# Fitting an antibody to the charged face of a DUF2493 protein

How do you bind a surface that is mostly positive, but not uniformly so? This site on a bacterial DUF2493 domain-containing protein mixes arginines and lysines with exposed tyrosines and the occasional acid. Burying a charged group costs it its water, so a binder has to supply suitable partners while also fitting the aromatic rings in between.

The target sequence: MRVAIVGSRDRKDREAVAAAVRALPSGTVVVSGGCDGPDIWAAETARECGLEVVEHLPDLTGCRRRHEYTEAYYARNRVVAADCDQMIAFVNQARKGGTEYTIKQALKAGKPVQIM

The starting antibody Fv: VH: EVQLVESGGGLVKPGGSLKLSCAASGFTFDEGFMSWVRQSPEKRLEWVAEVSGKGDEAYYPDTLTGRFTISRDNAKNTLYLEMTSLRSEDTAMYYCASYLADEVYWGQGTLVTVSA VL: DIVMTQSPSSLAVSVGEKVTMSCRSSQSIYASNDDRSYLAWFQQKPGQSPKMLIYWSDIELSGVPDRFTGSGSGTDFTLTISSVQAEDLAVYYCKQEKGDETFGGGTKLEIK

Backbone model:
């Protein structure tokens, strides 16, 4: 089973992310976008637990203008949502930001999302 | 804490020149695009220049091409705007802006007044 | 240049009321590869510099209150404040990034 761990960079509670990863069944593949915050904390904890980690990084090849970089980051978020069977999302209090886009992509694909 | 502090504004006669500075702190300066945006006395906002993180790609609106030069010194964490052949319509508050992930940070602005 | 037209130019409402303001582009700012429009909304409170609220028409930045919602497509965009608060007194600007960046003229929101 492939579980994506995503979250707002506003989150400071590394131990909540680590606890969620430690609760995952053995043999789970953790899917990460490689962003600062929950994404990296989840990948680190998954490796400590012996879980396989798949990271999707943005393809910045050929980017020149700022909006091209933004589009590449956005495209990476779509790949994360597509590559998982389910998602655990560490949201901010306002339920705003790029994490919300990634959640919407997973829900549109019929994938369960646990909000943390 | 991200901080952007503009300086170098002031009163200048038409045809004059001015160089604005923006001192940055609290983030990795050399990775993100930066820009200058101005606000006229009528409160109209206008993008005036954009530069890549390395400083090797600079972009301007057609109406300002040849008169303004954006640059950055990543060793000093400082953004610059060199303005020449100034006109009364260049009178504005000039803001430095930094694009960090999905967020934009603005300085407080520095006032440029072009008047006889 | 892509011209951005905002309406109304100003409005006044009471705390708790719903506010809707419009931004229209002179040509489509939709990117088919991303299935998104290159539209951002900014808030400028009196005496302050502008602050981004929303990018790509409906993606809200971290820390933006739930009452703010962006919507729209192609050429027609809306910023909605579901229940206005006193601290929402500001001018609201839209900006497009499909081409060279251009801003709308702003909508001034006043609180009665």
């Amino acid at each position: 089973m492939r579980v994506a761990i995503v979250g707002s960079r506003d989150r400071k509670d590394r131990e909540a992310v680590a606890a969620a990863v430690r609760a995952l069944p053995s043999g789970t593949v953790v899917v990460s976008g490689g962003c600062d915050g929950p994404d990296i904390w989840a990948a680190e904890t998954a490796r400590e637990c012996g879980l396989e980690v798949v990271e999707h990084l943005p393809d910045l090849t050929g980017c020149r203008r700022r909006h091209e970089y933004t589009e590449a980051y956005y495209a990476r978020n779509r790949v994360v949502a597509a590559d998982c069977d389910q998602m655990i999302a560490f949201v901010n209090q306002a339920r705003k930001g790029g994490t919300e886009y990634t959640i919407k992509q997973a829900l549109k694909a019929g994938k369960p999302v646990q909000i943390m | 804490e991200v901080q952007l502090v503009e300086s170098g504004g002031g009163l200048v006669k038409p045809g004059g020149s001015l160089k604005l500075s923006c001192a940055a702190s609290g983030f990795t300066f050399d990775e993100g695009f930066m820009s200058w945006v101005r606000q006229s006395p009528e409160k109209r906002l206008e993008w005036v220049a954009e530069v890549s993180g390395k400083g090797d790609e600079a972009y301007y609106p057609d109406t300002l091409t040849g008169r303004f030069t954006i640059s950055r010194d990543n060793a000093k964490n400082t953004l610059y705007l060199e303005m020449t052949s100034l006109r009364s319509e260049d009178t504005a508050m000039y803001y430095c802006a930094s694009y960090l992930a999905d967020e934009v940070y603005w300085g407080q602005g520095t006032l440029v007044t072009v008047s006889a | 240049d892509i011209v951005m037209t905002q309406s109304p130019s100003s409005l006044a409402v009471s705390v708790g009321e719903k506010v809707t303001m419009s931004c229209r582009s002179s040509q489509s700012i939709y990117a088919s590869n991303d299935d998104r429009s290159y539209l951002a909304w900014f808030q400028q409170k009196p005496g302050q510099s502008p602050k981004m609220l929303i990018y790509w028409s409906d993606i809200e930045l971290s820390g933006v209150p739930d009452r703010f919602t962006g919507s729209g497509s192609g050429t027609d965009f809306t910023l909605t404040i579901s229940s206005v608060q006193a601290e929402d007194l500001a001018v609201y600007y839209c900006k497009q990034e499909k081409g060279d960046e251009t801003f709308g003229g702003g909508t001034k929101l006043e609180i009665k």

All structures and binding outcomes here are computed predictions, and none comes from an assay. Numbering runs sequentially along each chain, without an antibody numbering scheme. Antibody residues and substitutions carry a VH or VL label, and unlabelled residues belong to the target. Each design is compared with the parent sequence, meaning the best one so far.

At the start, acidic residues from both chains form salt bridges with Arg64, Arg65 and Arg66, while VL Trp56 lies against the helix bearing Thr70, Glu71 and Tyr74.

## The light chain loops along the helix

VL Asp34Pro, in CDR-L1, is expected to enhance affinity. The aspartate forms a salt bridge with Arg78 but also presses against Glu71, a like charge. Proline instead rests on Tyr74 and Tyr101, and the antibody shifts so that VL Ala31 and VL Asn33 meet Glu71. Relief from repulsion and a good fit between rings probably outweigh the lost salt bridge. This becomes the parent sequence.

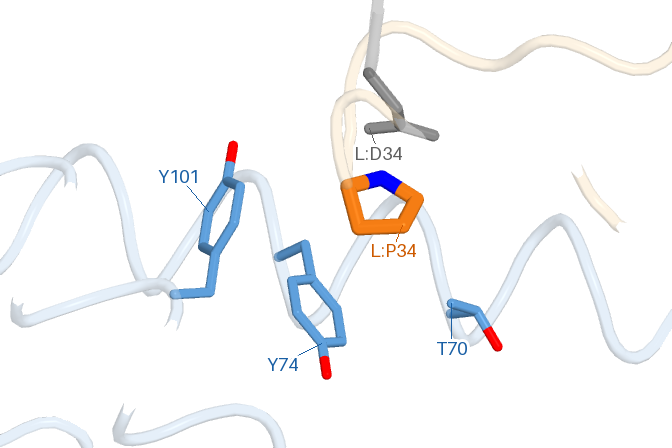
VL Asp34Pro near Thr70, Tyr74 and Tyr101, with the old side chain gray, the new one orange and target residues blue. Throughout, dashed lines are the polar contacts of just the one model drawn; a bond that most other predictions lack is treated as absent in the text.

With VL Asp100Val, in CDR-L3, predicted affinity falls sharply. The aspartate pairs with Arg65, a charge that valine cannot balance. The variant has no reliably modelled binding arrangement, which suggests that this salt bridge is an anchor.

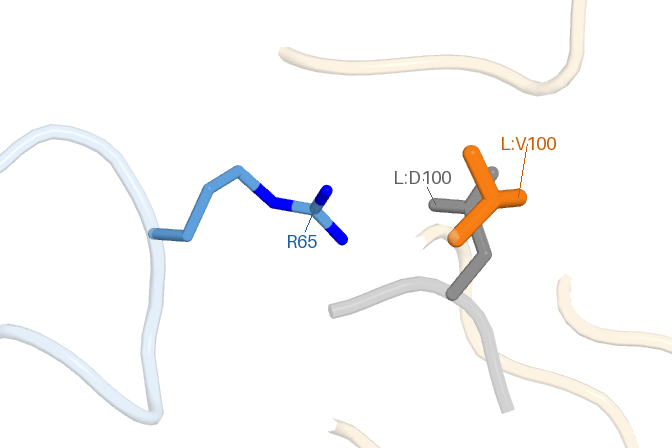
VL Asp100Val beside Arg65.

VL Pro34Asn is expected to reduce affinity. Asparagine leaves the two tyrosines for Glu71, and in the shifted complex VL Ala31 and VL Asn33 lose their contact with that acid. Since asparagine is neutral too, proline seems to offer more than the absence of charge, perhaps its shape or its restraint of the loop.

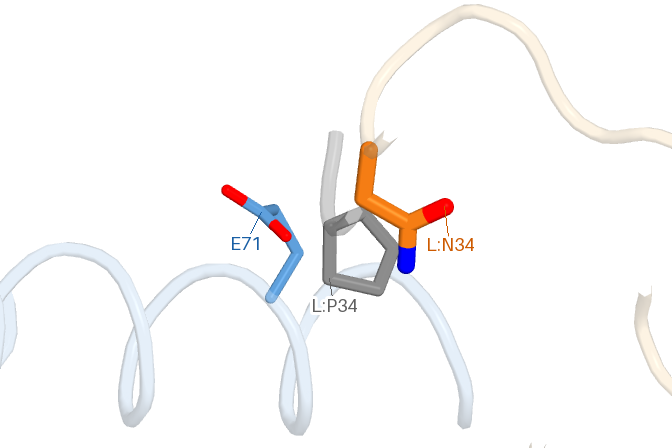
VL Pro34Asn beside Glu71.

## CDR-L2 and its neighbours

Combining VL Pro34Asn/Glu60Leu/Leu61Glu also lowers expected affinity. VL Asn34 again settles on Glu71. In CDR-L2, the backbone hydrogen bonds from VL positions 60 and 61 to Lys96 disappear: the new leucine only grazes Lys104, and the glutamate finds no lasting partner. Because the asparagine is unfavorable by itself, the effect of the other two substitutions is unclear.

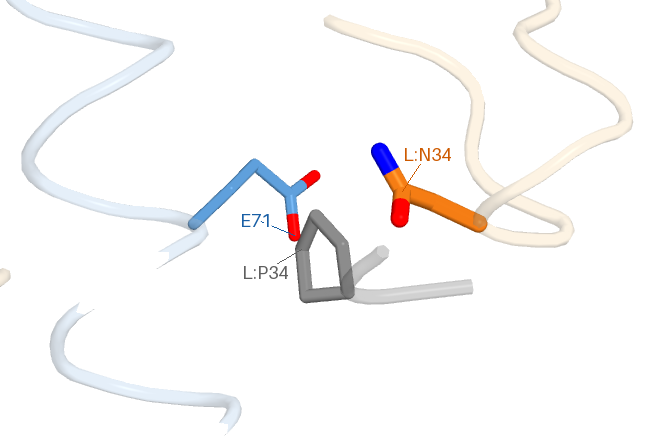
VL Pro34Asn, one of this design's substitutions, beside Glu71.

The framework substitution VL Tyr55Phe is predicted to weaken binding. The tyrosine only brushes Lys96 and Gly97, whereas phenylalanine lies against Tyr74. The antibody moves, however, and VH Glu50 trades Arg65 for Arg66 while VL Ala31 and VL Asn33 leave Glu71. The new aromatic contact apparently does not repay that rearrangement.

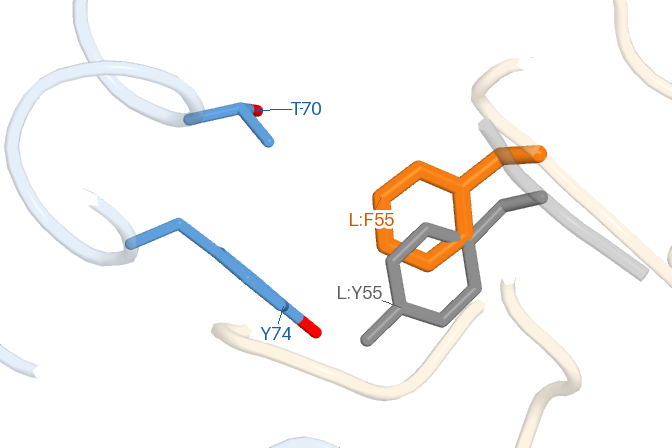
VL Tyr55Phe with Thr70 and Tyr74.

VL Ser32Thr leaves expected affinity about the same. The serine makes a backbone hydrogen bond to Arg78, while threonine sits at the edge of Arg78 and Tyr101. That bond appears dispensable, and the parent sequence keeps its serine.

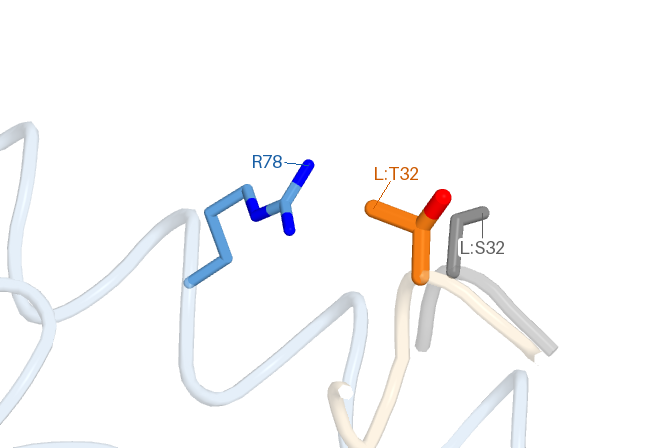
VL Ser32Thr near Arg78.

## The arginine patches and the rim of CDR-L1

VH Tyr59Ile/Tyr99Gly with VL Pro34Ile is expected to reduce affinity. VH Ile59 still touches Arg64 and Arg65 but cannot make the tyrosine's hydrogen bond to Arg64. VH Gly99 has no side chain to lay against Arg66, and VL Ile34 contacts Glu71 in place of the tyrosines. Aromatic rings make good partners for the flat, charged ends of arginines, but any of these changes could account for the decline.

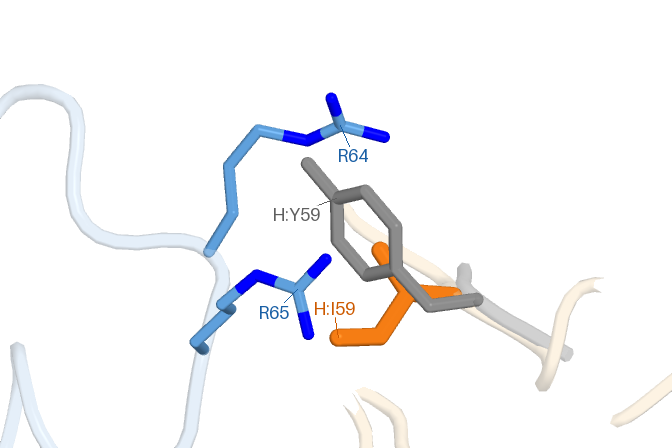
VH Tyr59Ile against Arg64 and Arg65.

A large drop in affinity is predicted for VH Glu31Phe with VL Asn33Gln/Gly99Ser. In the parent sequence, VH Glu31 pairs with Arg9 while lying near Asp36. VL Asn33 nestles against Glu71, Tyr74 and Ala75 and hydrogen bonds to Arg78 and Tyr101, and the backbone of VL Gly99 bonds to His67. Larger side chains might disturb these fits, but the variant cannot be placed with confidence and no single cause stands out.

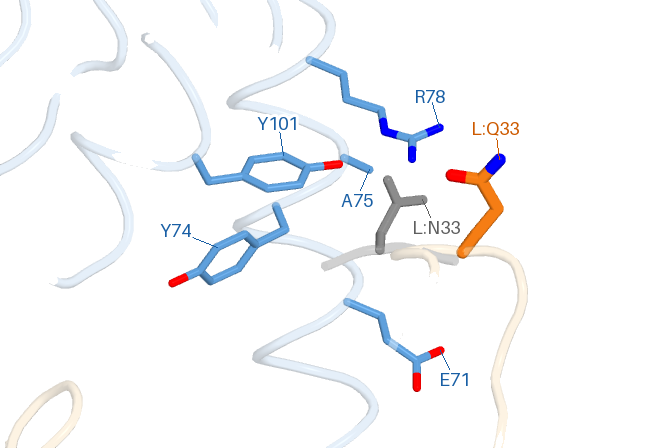
VL Asn33Gln with Glu71, Tyr74, Ala75, Arg78 and Tyr101.

VL Asp35Asn is expected to reduce affinity greatly. The aspartate makes only glancing contact with Arg78 and Tyr101, yet the asparagine variant yields no dependable complex. Direct contacts do not explain this. As the two side chains are nearly the same shape, longer-range attraction to the basic surface may matter.

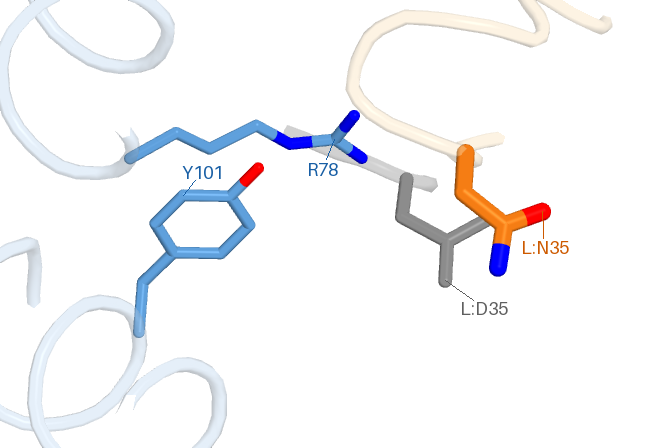
VL Asp35Asn near Arg78 and Tyr101.

Reversing a charge in CDR-H1 with VH Glu31Lys lowers predicted affinity. The salt bridge to Arg9 goes, and the lysine forms no stable contact, even with Asp36 nearby. The bond between VL Gly99 and His67 is also lost, so the cost may not be purely local.

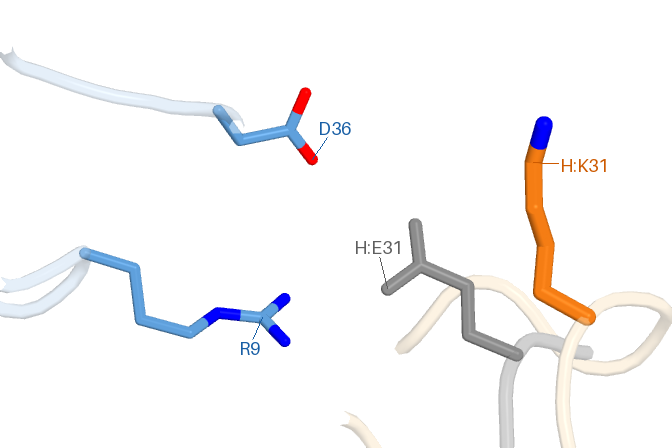
VH Glu31Lys with Arg9 and Asp36.

For VH Glu31Arg/Tyr99Leu with VL Asp100Lys, expected affinity is far lower. These substitutions replace the acids facing Arg9 and Arg65 with positive charges and remove the ring beside Arg66. No convincing complex emerges. The result fits the earlier sensitivity of VL Asp100, although it does not isolate that position.

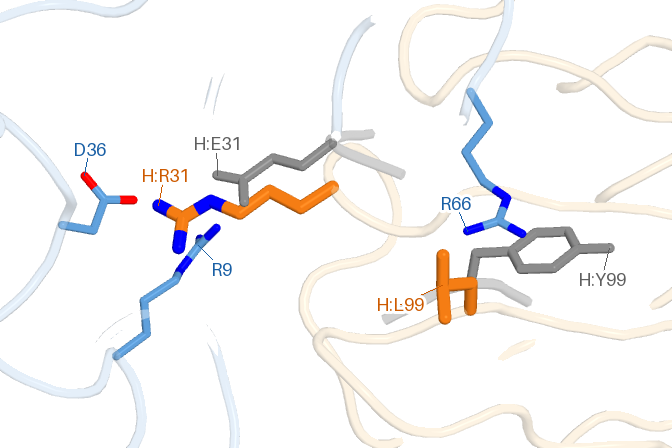
VH Glu31Arg/Tyr99Leu with Arg9, Asp36 and Arg66.

## Around the Lys96 loop and the heavy chain CDRs

VL Glu60Arg is expected to enhance affinity. In the parent sequence the glutamate holds Lys96 through a backbone hydrogen bond, and the arginine makes only slight contact there. Elsewhere, VL Lys98 comes to rest on His67, while VH Glu57 loses its salt bridge to Arg64. These contacts do not readily explain a gain from putting arginine near lysine. The design becomes the new parent sequence.

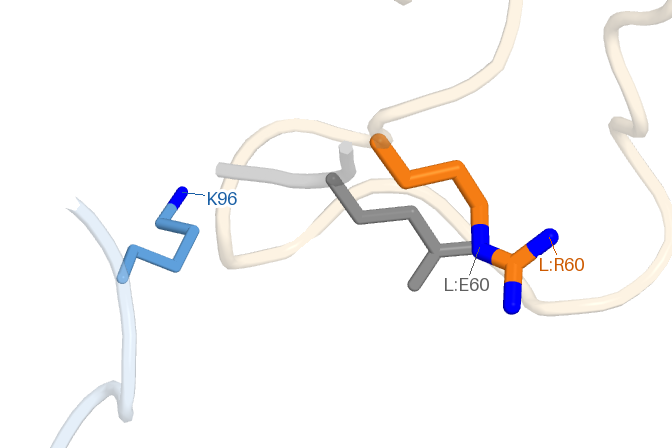
VL Glu60Arg beside Lys96.

VH Tyr59Trp, in CDR-H2, brings a steep fall in predicted affinity. Both rings lie against Arg64 and Arg65, but with tryptophan the antibody repositions. VH Glu50 and VH Glu57 gain salt bridges, while CDR-L1 loses contacts with Glu71, Tyr74 and Arg78. The bulkier ring may be accommodated at the expense of the fit across the interface.

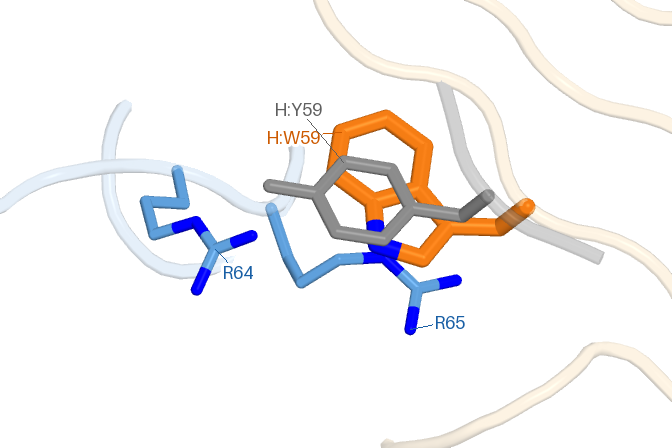
VH Tyr59Trp against Arg64 and Arg65.

VH Gly32Phe/Leu100Phe with VL Asn33Ser is likewise expected to reduce affinity substantially. VH Phe100 reaches Arg9 and Tyr73, where leucine had no steady contact, and VH position 32 remains unengaged. VL Ser33 gives up the asparagine's packing and its hydrogen bonds to Arg78 and Tyr101, and VL Pro34 slips off Tyr74. Disruption of CDR-L1 is a plausible cause, though the added heavy chain bulk could contribute.

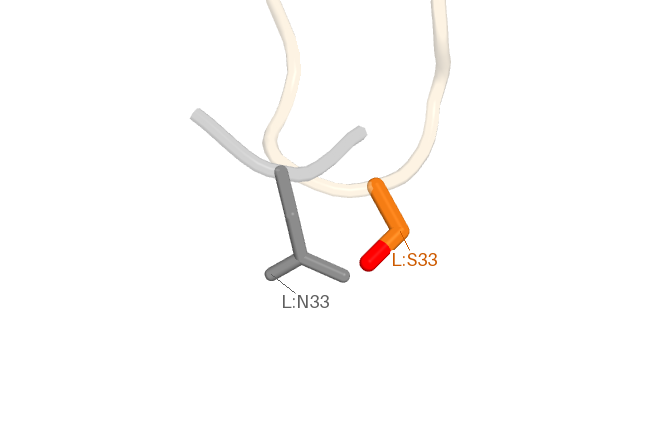
VL Asn33Ser, with no target residue close enough to be drawn.

VL Ser57Ala makes essentially no difference to predicted affinity. Neither small side chain engages the target in this part of CDR-L2, and the parent sequence stays as it is.

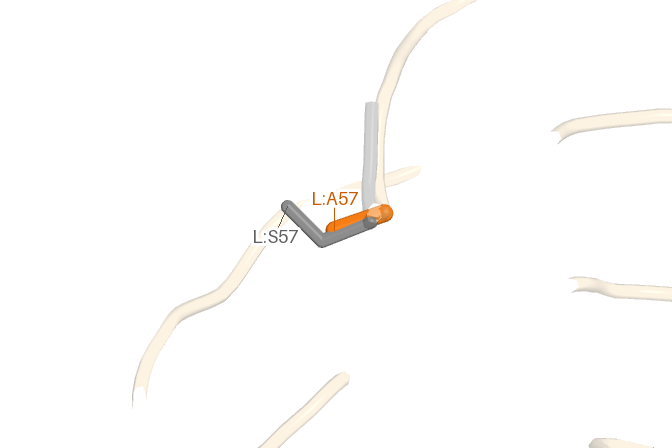
VL Ser57Ala, with no target residue within drawing range.

## The surface around His67

VH Glu31Lys with VL Arg36Ile/Lys98Leu is expected to enhance affinity. VL Arg36 sits near the like charge of Lys104, whereas isoleucine lightly touches Thr70 and Tyr74. VL Leu98 keeps the lysine's contact with His67 without its charge. VH position 31 exchanges a faint contact with Arg9 for one with Asp36, and VH Glu57 regains Arg64.

Removing positive charge from the light chain could explain the gain, but no substitution can be credited individually, and VH Glu31Lys alone was unfavorable in an earlier parent sequence. All three are carried forward.

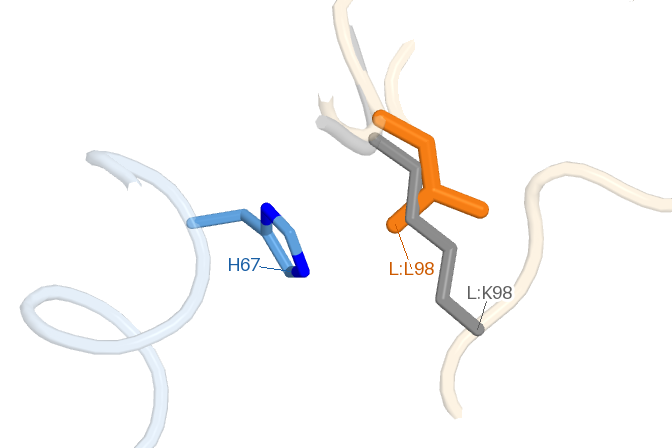
VL Lys98Leu against His67.

VH Lys31Gln with VL Tyr38Leu/Glu101Gln reduces expected affinity. VH Gln31 gains a hydrogen bond to Arg9. VL Leu38 stays on His67 but lacks the tyrosine's hydrogen bond to Glu71, and VL Gln101 only skims Arg66, where glutamate made a salt bridge. The antibody shifts as well. Together, the lost polar interactions probably outweigh the new one.

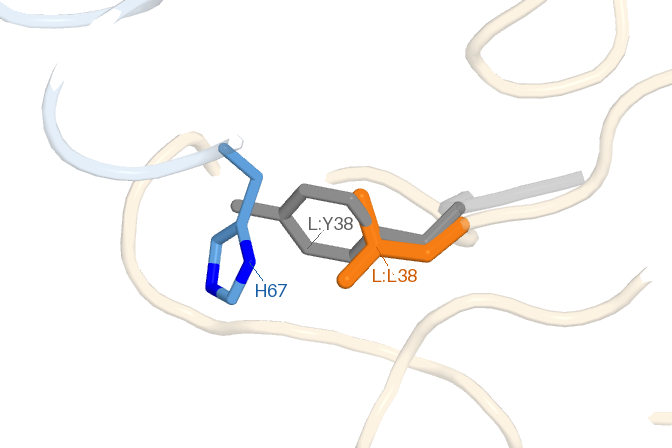
VL Tyr38Leu beside His67.

## What this target wants from a binder

The best design overall carries VH Glu31Lys and VL Asp34Pro/Arg36Ile/Glu60Arg/Lys98Leu. It is expected to bind much more strongly than the starting antibody, although its modelled interface is only moderately confident.

Its sequence: VH: EVQLVESGGGLVKPGGSLKLSCAASGFTFDKGFMSWVRQSPEKRLEWVAEVSGKGDEAYYPDTLTGRFTISRDNAKNTLYLEMTSLRSEDTAMYYCASYLADEVYWGQGTLVTVSA VL: DIVMTQSPSSLAVSVGEKVTMSCRSSQSIYASNPDISYLAWFQQKPGQSPKMLIYWSDIRLSGVPDRFTGSGSGTDFTLTISSVQAEDLAVYYCKQELGDETFGGGTKLEIK

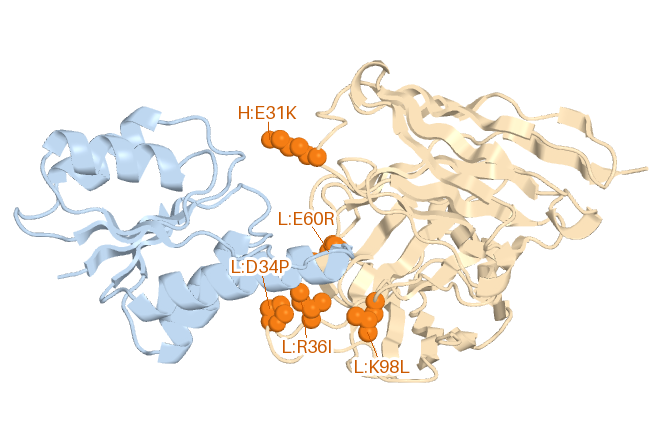
The final complex, with the target pale blue, the antibody pale orange and side chains that differ from the start shown as orange spheres.

At the arginine cluster, the predictions favor acids supported by aromatic rings. VH Glu57 pairs with Arg64, VH Glu50 and VL Asp100 with Arg65, and VL Glu97 and VL Glu101 with Arg66. VH Phe33, VH Tyr59 and VH Tyr99 pack alongside. The clearest single-substitution evidence supports keeping VL Asp100 and VH Tyr59.

Along the helical face, they favor close-fitting neutral residues: VL Pro34 against Tyr74 and Tyr101, VL Trp56 against Thr70 and Tyr74, VL Leu98 on His67, and VL Tyr38 hydrogen bonding to Glu71. At the rim, they support keeping VL Asp35, which pairs with Lys104 in the final model, and, less conclusively, VL Asn33 beside Arg78. Arginine is preferred to glutamate at VL position 60, so net charge alone is a poor guide.

The predictions argue against an acid pressed on Glu71, against neutralizing VL Asp35 or VL Asp100, and against changes that gain a local contact while pulling CDR-L1 out of place.